# Designing a minibinder against a MoaD/ThiS family protein

The target, a MoaD/ThiS family protein from a candidate division NC10 bacterium: MQDTKLGVREPIAVKVVMLGKSTQELVRDPGTTLADILAEQGVSGQMEARVNGETAHPSRRLADRDVVLLVPKIRGGTR

The starting design, a 71-residue minibinder: QNFYNYDFGPADYDFNPRELRELGRFLRDFRREFRRNYHKMSKEERKFYEAFYRAQVRNYFRIKRELEAQQ

This is the structural model for those sequences.
């Protein structure tokens, strides 16, 4: 109502690729995080995510036209 | 011997050139991590990761050919 200077934010479009399984384009509210997408998709700890080609923390906020790549995690090191 | 029961369904969405480069980078990283950890994997894990990797390499080159045909 009085937020013309605060920046009205439009929904974001995020492409979610479960590599080797599926591709979806999702429309979400601004401020949606990677964690929100992972929870929606039922992603287990056996998978990892890249956002625009880079490994990303689940708390990362997604931007319009981001590409989230979900891939099998290779277990090995104790990091 | 057989990896054909993995559910790697069609991952044939249209990549733009940037997305294809990102896939390529992922595949190189994946191969490196696979080789680094191979000795700790079960036979089942090795077969799964090999099948996954091979399928995605086929996808990479298929998409690359498609993009080149558009030029």
């Amino acid at each position: 109502m009085q937020d013309t200077k605060l920046g009205v934010r439009e929904p974001i479009a995020v492409k979610v690729v479960m590599l080797g399984k599926s591709t979806q384009e999702l429309v979400r509210d601004p401020g949606t995080t990677l964690a929100d997408i992972l929870a929606e998709q039922g992603v287990s700890g056996q998978m990892e995510a890249r956002v625009n080609g880079e490994t990303a923390h689940p708390s990362r906020r997604l931007a319009d036209r981001d590409v989230v790549l979900l891939v099998p995690k290779i277990r090995g090191g104790t990091r | 011997q057989n990896f054909y029961n993995y559910d790697f369904g069609p991952a044939d969405y249209d990549f733009n050139p940037r997305e294809l480069r990102e896939l390529g980078r992922f595949l190189r990283d994946f191969r490196r991590e696979f080789r680094r950890n191979y000795h700790k994997m079960s036979k089942e894990e090795r077969k799964f990761y090999e099948a996954f990797y091979r399928a995605q390499v086929r996808n990479y080159f298929r998409i690359k050919r498609e993009l080149e045909a558009q030029q």

The site covered the target's strand residues Val17, Val67, Leu69 and Val71, the Leu19–Gly20 and Asn52–Gly53 loops, and the tail from Pro72 onward, with Lys15 and Arg50 supplying positive charge. The binder met it with an N-terminal loop and two helices. All structures and binding outcomes here were computed, not measured.

## Trial 1

F8L, Y13N, E19D and F52Y together ranked far worse than the starting design, and no reliable pose emerged. The binder's Phe8 had grazed the target's Gly20, Tyr13 had rested on Val17, Glu19 had formed a salt bridge with Lys15, and Phe52 had packed against Leu19 and Pro72. Any of these could have been disturbed.

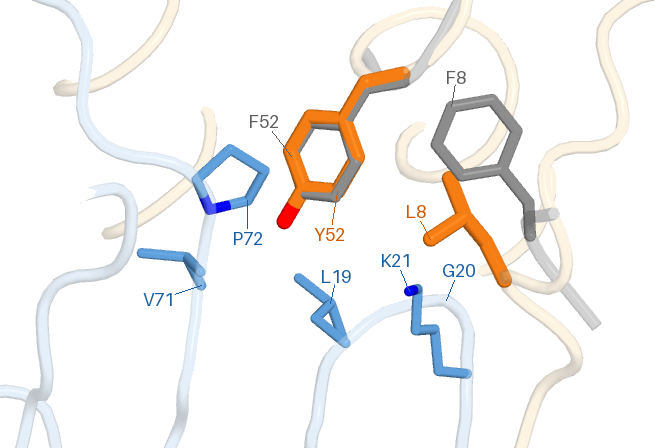
F52Y and F8L, overlaid on the earlier pose near Leu19, Gly20 and Pro72, with old side chains gray, new ones orange and target residues blue. Here and below, any dashes link polar atoms that lie close in one sampled model; the discussion ignores those that don't recur across predictions.

## Trial 2

F30I brought a large predicted loss. Phe30, on the binder's first helix, had packed against the target's Ile74, and with isoleucine the complex could not be modelled confidently. Both side chains are hydrophobic, so the ring's reach or flat shape probably mattered.

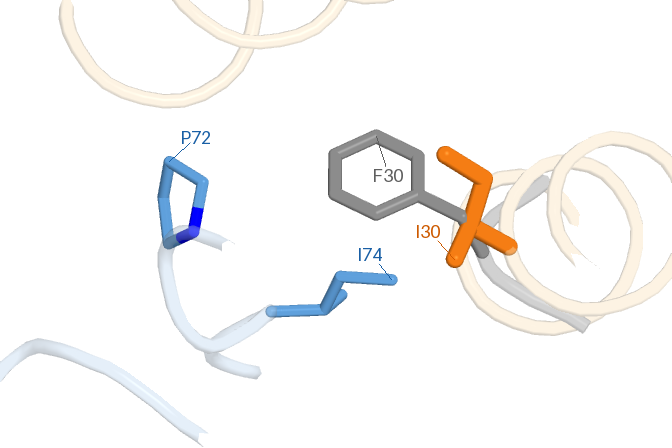
F30I beside the target's Pro72 and Ile74.

## Trial 3

N37D with Q56H underperformed in silico. The binder's Asn37 had lain against the target's Ile74, whereas aspartate only brushed Ile74 and Gly76. His56 kept the glutamine's contact with Leu19. A charge beside a hydrophobic residue may have been costly, and new contacts from the binder's Lys40 to Gly76 and Gly77 did not rescue the pair.

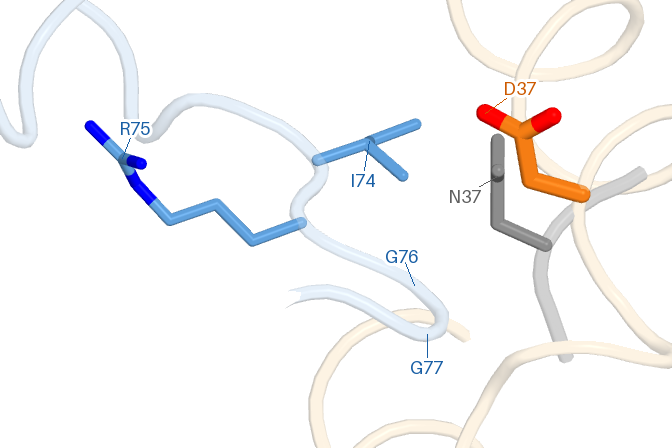
N37D near the target's Ile74, Arg75 and Gly76.

## Trial 4

F30T, F48M, Y49K and F52Y ranked far worse, leaving no dependable pose. All four original rings had gripped the target's Pro72–Ile74 stretch, and the binder's Tyr49 had also hydrogen-bonded to the backbone of Lys73. Remodelling that cluster likely loosened the grip, though no single edit could be blamed.

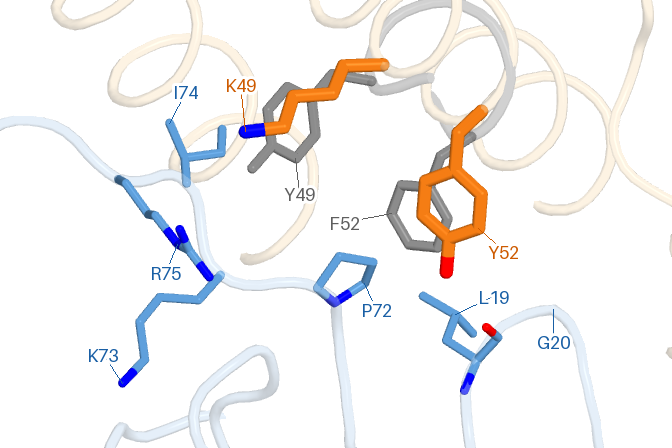
Y49K and F52Y, overlaid on the earlier pose near the target's Leu19, Pro72, Lys73 and Ile74.

## Trial 5

F52H alone underperformed by a wide margin in silico. Phe52, on the binder's second helix, had spanned the target's Leu19 and Pro72; with histidine, the placement became uncertain. A smaller, polar ring probably suited these nonpolar neighbours poorly.

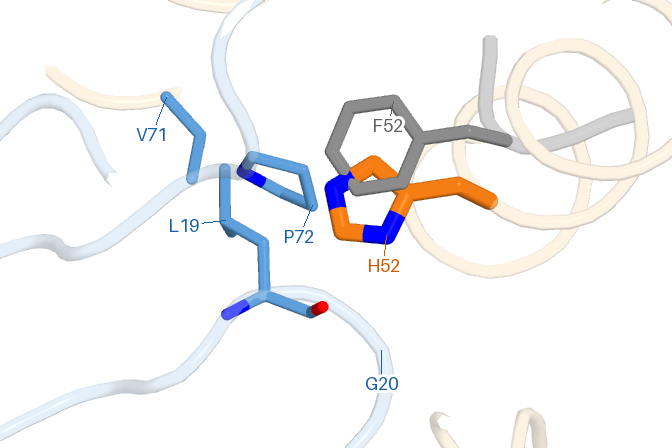
F52H with the target's Leu19, Val71 and Pro72.

## Trial 6

E33Y produced a large predicted loss, with no trustworthy pose. The binder's Glu33 had made only glancing contact with the target's Ile74, which did not explain so large an effect.

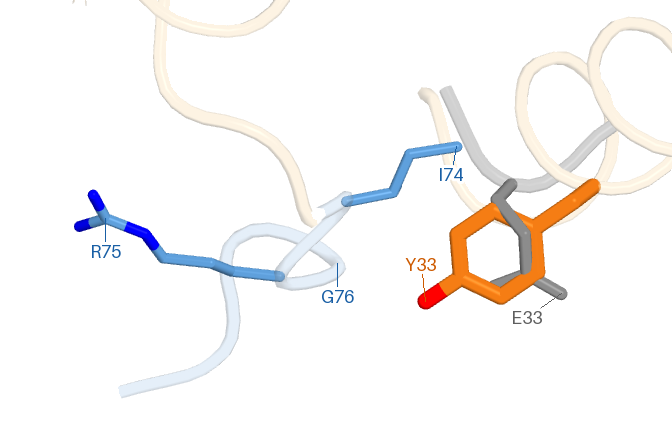
E33Y near the target's Ile74, Arg75 and Gly76.

## Trial 7

F8Y, R18E, F30Y and F52A ranked far worse and gave no convincing complex. The binder's Phe8 had only skimmed the target's Gly20, and Arg18 had lacked a steady partner. Phe30 and Phe52 were likelier suspects, since each had already proved sensitive alone. The starting design remained the current lead.

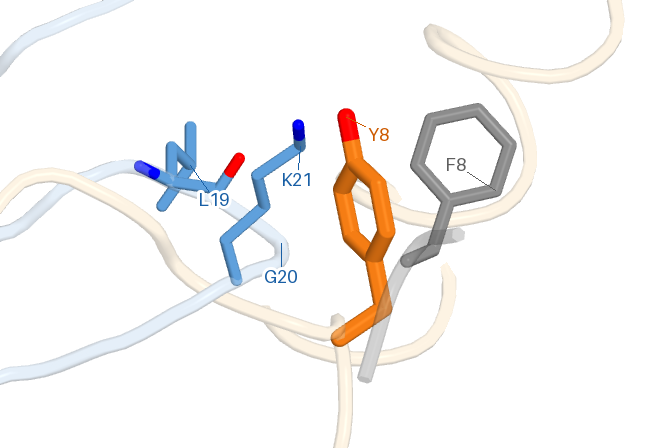
F8Y, overlaid on the earlier pose beside the target's Leu19, Gly20 and Lys21.

## Trial 8

E22F delivered a large predicted gain and became the current lead. On the binder's first helix, Glu22 had rested only on the target's Gly53, while phenylalanine also reached Asn52 and Val67. Glycine leaves backbone exposed, and a flat ring plausibly covered it and the nearby valine better than a carboxylate could. Elsewhere, the binder's Tyr6 and Arg18 gained hydrogen bonds to the backbones of Leu19 and Arg65, respectively.

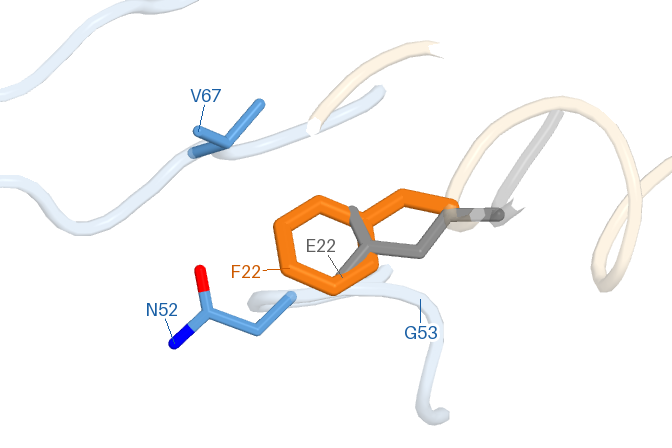
E22F with the target's Asn52, Gly53 and Val67.

## Trial 9

F22L, L23W, N37Y and F48Y ranked far below the current lead. The binder's Leu22 kept the target's Asn52 and Val67 but lost Gly53, and Trp23 traded Leu19 for Val17 and Leu69. Tyr37 added Arg75 to its Ile74 contact, and Tyr48 stayed on Pro72. Tyr6 and Tyr13 also lost contact with Leu19, suggesting that the added bulk had shifted the binder.

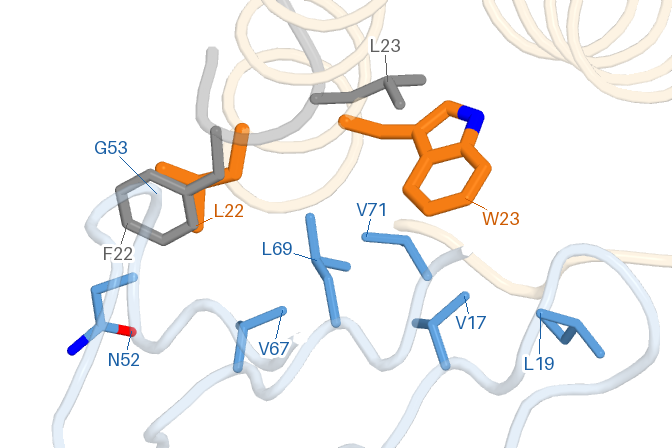
F22L and L23W among the target's Val17, Leu19, Gly53, Val67 and Leu69.

## Trial 10

A11G with E33D left the ranking about level. In the binder's loop, glycine gave up alanine's contact with the target's Lys21, while Asp33 brushed Ile74 as glutamate had. The Lys21 contact seemed dispensable, and position 33 accepted a shorter acid. Neither edit was kept.

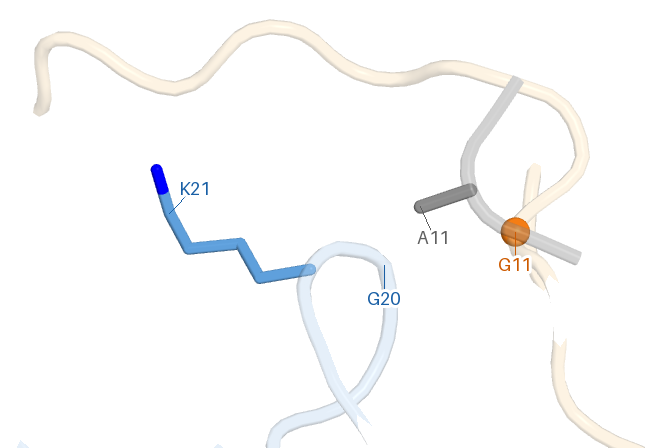
A11G beside the target's Gly20 and Lys21.

## Trial 11

F3M, Y13N, E19L and R25Y caused a large predicted loss. The binder's Asn13 lost the tyrosine's packing on the target's Leu19. Binder position 19 gave up its salt bridge to Lys15, and the leucine only grazed Val17, Val67 and Leu69. Positions 3 and 25 had little contact before or after. Interactions had apparently been removed without firm replacements.

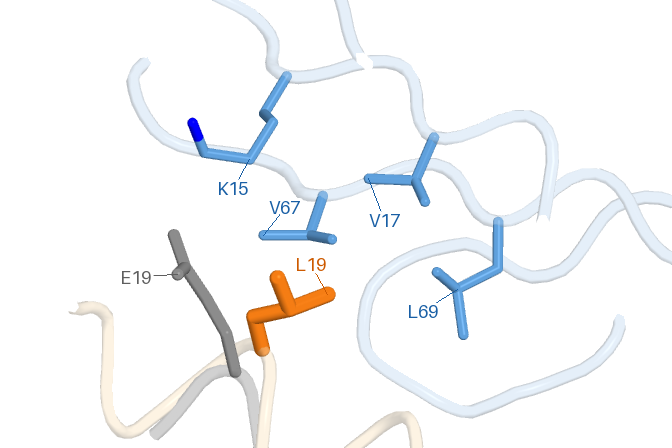
E19L near the target's Lys15, Val17, Val67 and Leu69.

## Trial 12

K40R made no clear difference in silico and was not kept. The binder's Lys40 had lacked a steady partner, whereas arginine lay against the target's Gly76 and Gly77. Meanwhile, the binder's Tyr6 lost contact with Met18. Touching a probably flexible tail may have offered little.

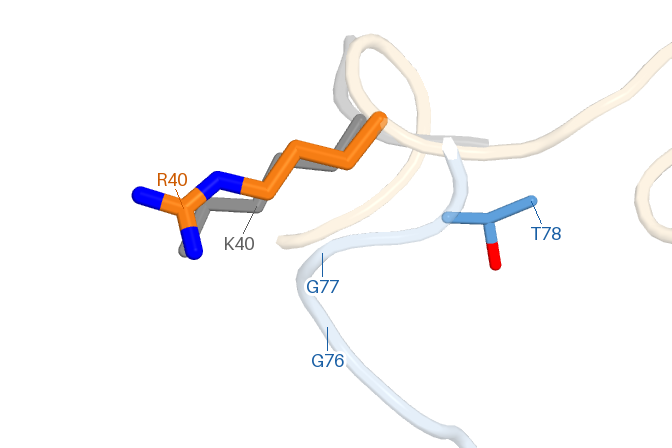
K40R alongside the target's Gly76, Gly77 and Thr78.

## Trial 13

D7E with L23W ranked far worse. The binder's Asp7 had lightly touched the target's Gly20 and Lys21, and glutamate brushed only Gly20. Trp23 packed on Leu19 as leucine had, so the contacts explained little. Tryptophan may have been too large, as it also featured in trial 9, but it was never tested alone.

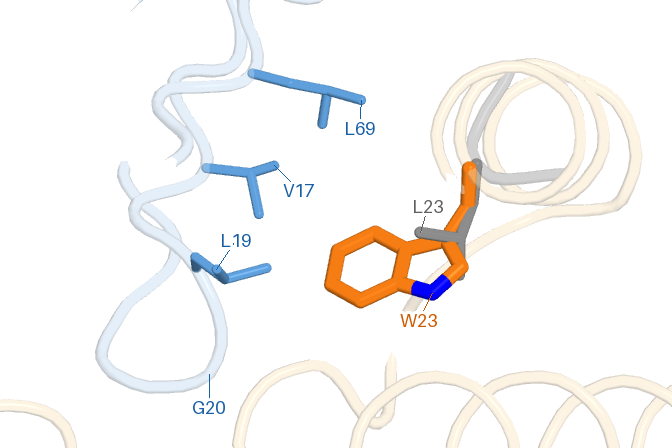
L23W near the target's Val17, Leu19 and Leu69.

## Trial 14

F3Y, Y6E, D7N and F22E underperformed the current lead in silico. The binder's Tyr6 had packed on the target's Met18, Lys21 and Met47 and bonded to the Leu19 backbone; glutamate held none of these. Restoring Glu22 shrank that position's footprint to Gly53, and Arg18 lost its bond to Arg65. Positions 3 and 7 remained marginal, so losing the rings at 6 and 22 was the likelier cause.

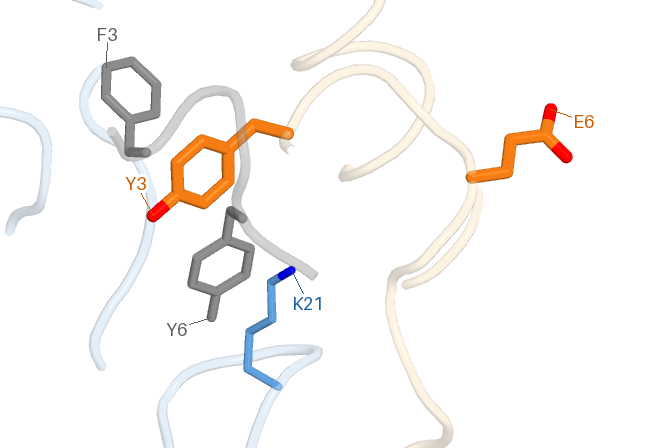
Y6E and F3Y near the target's Lys21, with the old binder overlaid on the new pose.

## Trial 15

E19F with M41I ranked better and became the current lead. The binder's Phe19 gave up the salt bridge to the target's Lys15 but packed on Val17, Val67 and Leu69, which leucine had only grazed in trial 11. The ring may have filled that hydrophobic patch more fully. Ile41 also sat more firmly on Ile74 than methionine had, so the credit could not be divided. The binder's loop shifted too, with Asp7 and Tyr13 bonding to the Gly20 backbone.

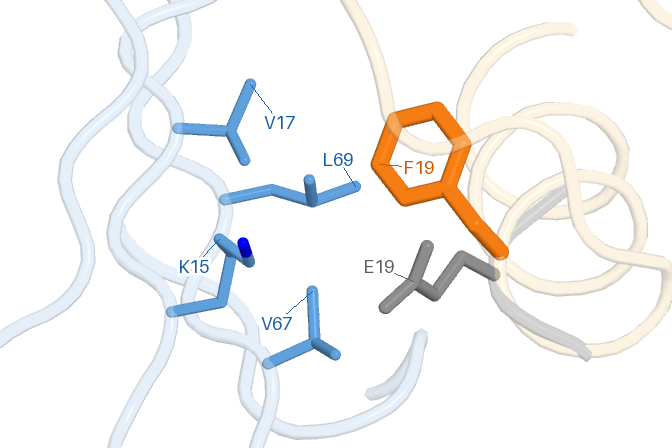
E19F with the target's Lys15, Val17, Val67 and Leu69.

## Trial 16

F3Y, A11Q, L23F and I41M yielded a predicted gain and were carried forward. The binder's Phe23 stayed on the target's Leu19, perhaps fitting more snugly than leucine without tryptophan's bulk. Tyr3 had no steady contact, and Gln11 skimmed Gly20 and Lys21. The restored Met41 only brushed Ile74, on which Asn37 gained packing and Glu33 lost it. These contacts did not single out a cause.

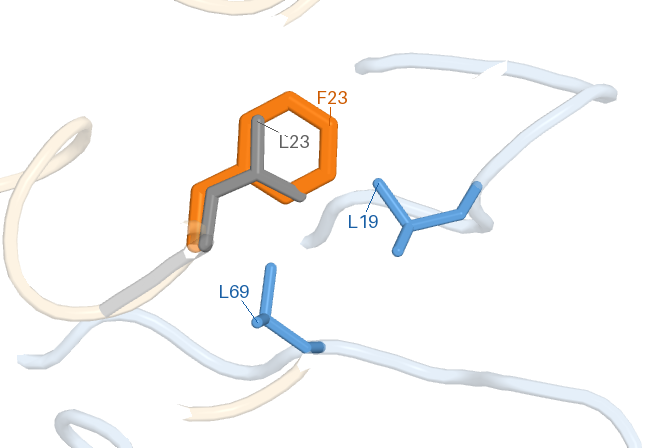
L23F beside the target's Leu19 and Leu69.

## The final design

Trial 16 gave the best design overall: QNYYNYDFGPQDYDFNPRFLRFFGRFLRDFRREFRRNYHKMSKEERKFYEAFYRAQVRNYFRIKRELEAQQ

It carried F3Y, A11Q, E19F, E22F and L23F, ranked far better than the start, and had a confidently predicted interface.

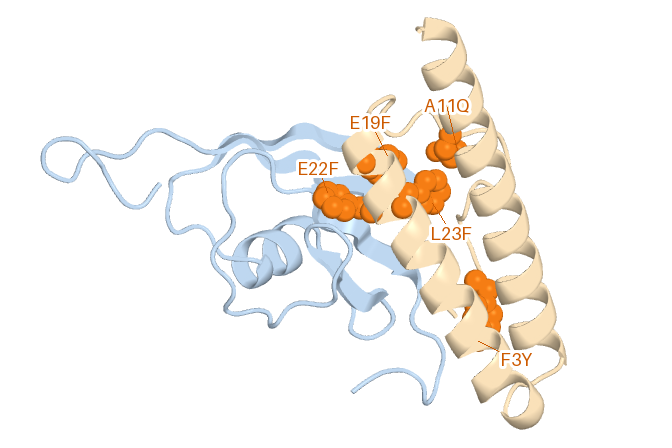
The final complex, with the target pale blue, the binder pale orange and side chains that differ from the start as orange spheres.

## What this target wants from a binder

The predictions favored broad aromatic coverage. Single edits supported phenylalanine at binder position 22, over the target's Asn52, Gly53 and Val67; at 30, against Ile74; and at 52, across Leu19 and Pro72. Combined edits also pointed to Phe19 on Val17, Val67 and Leu69 and, less certainly, Phe23 on Leu19. The binder's Phe26, never varied, covered Leu19, Arg50 and Val71, while Phe48 and Tyr6 lay on Pro72.

Polar contacts accompanied this core in the final model. The binder's Asp7 and Tyr13 bonded to the target's backbone at Gly20, Arg18 at Arg65, and Tyr49 at Lys73. Arg25, Asp29 and Glu45 formed salt bridges with Glu54, Arg50 and Arg75, respectively, although none was tested alone.

The predictions disfavored isoleucine at binder position 30, histidine at 52 and tyrosine at 33, and cast suspicion on tryptophan at 23 and on replacing Tyr6 or Tyr13 with smaller polar residues. Extra contact with the target's terminal glycines brought no predicted benefit.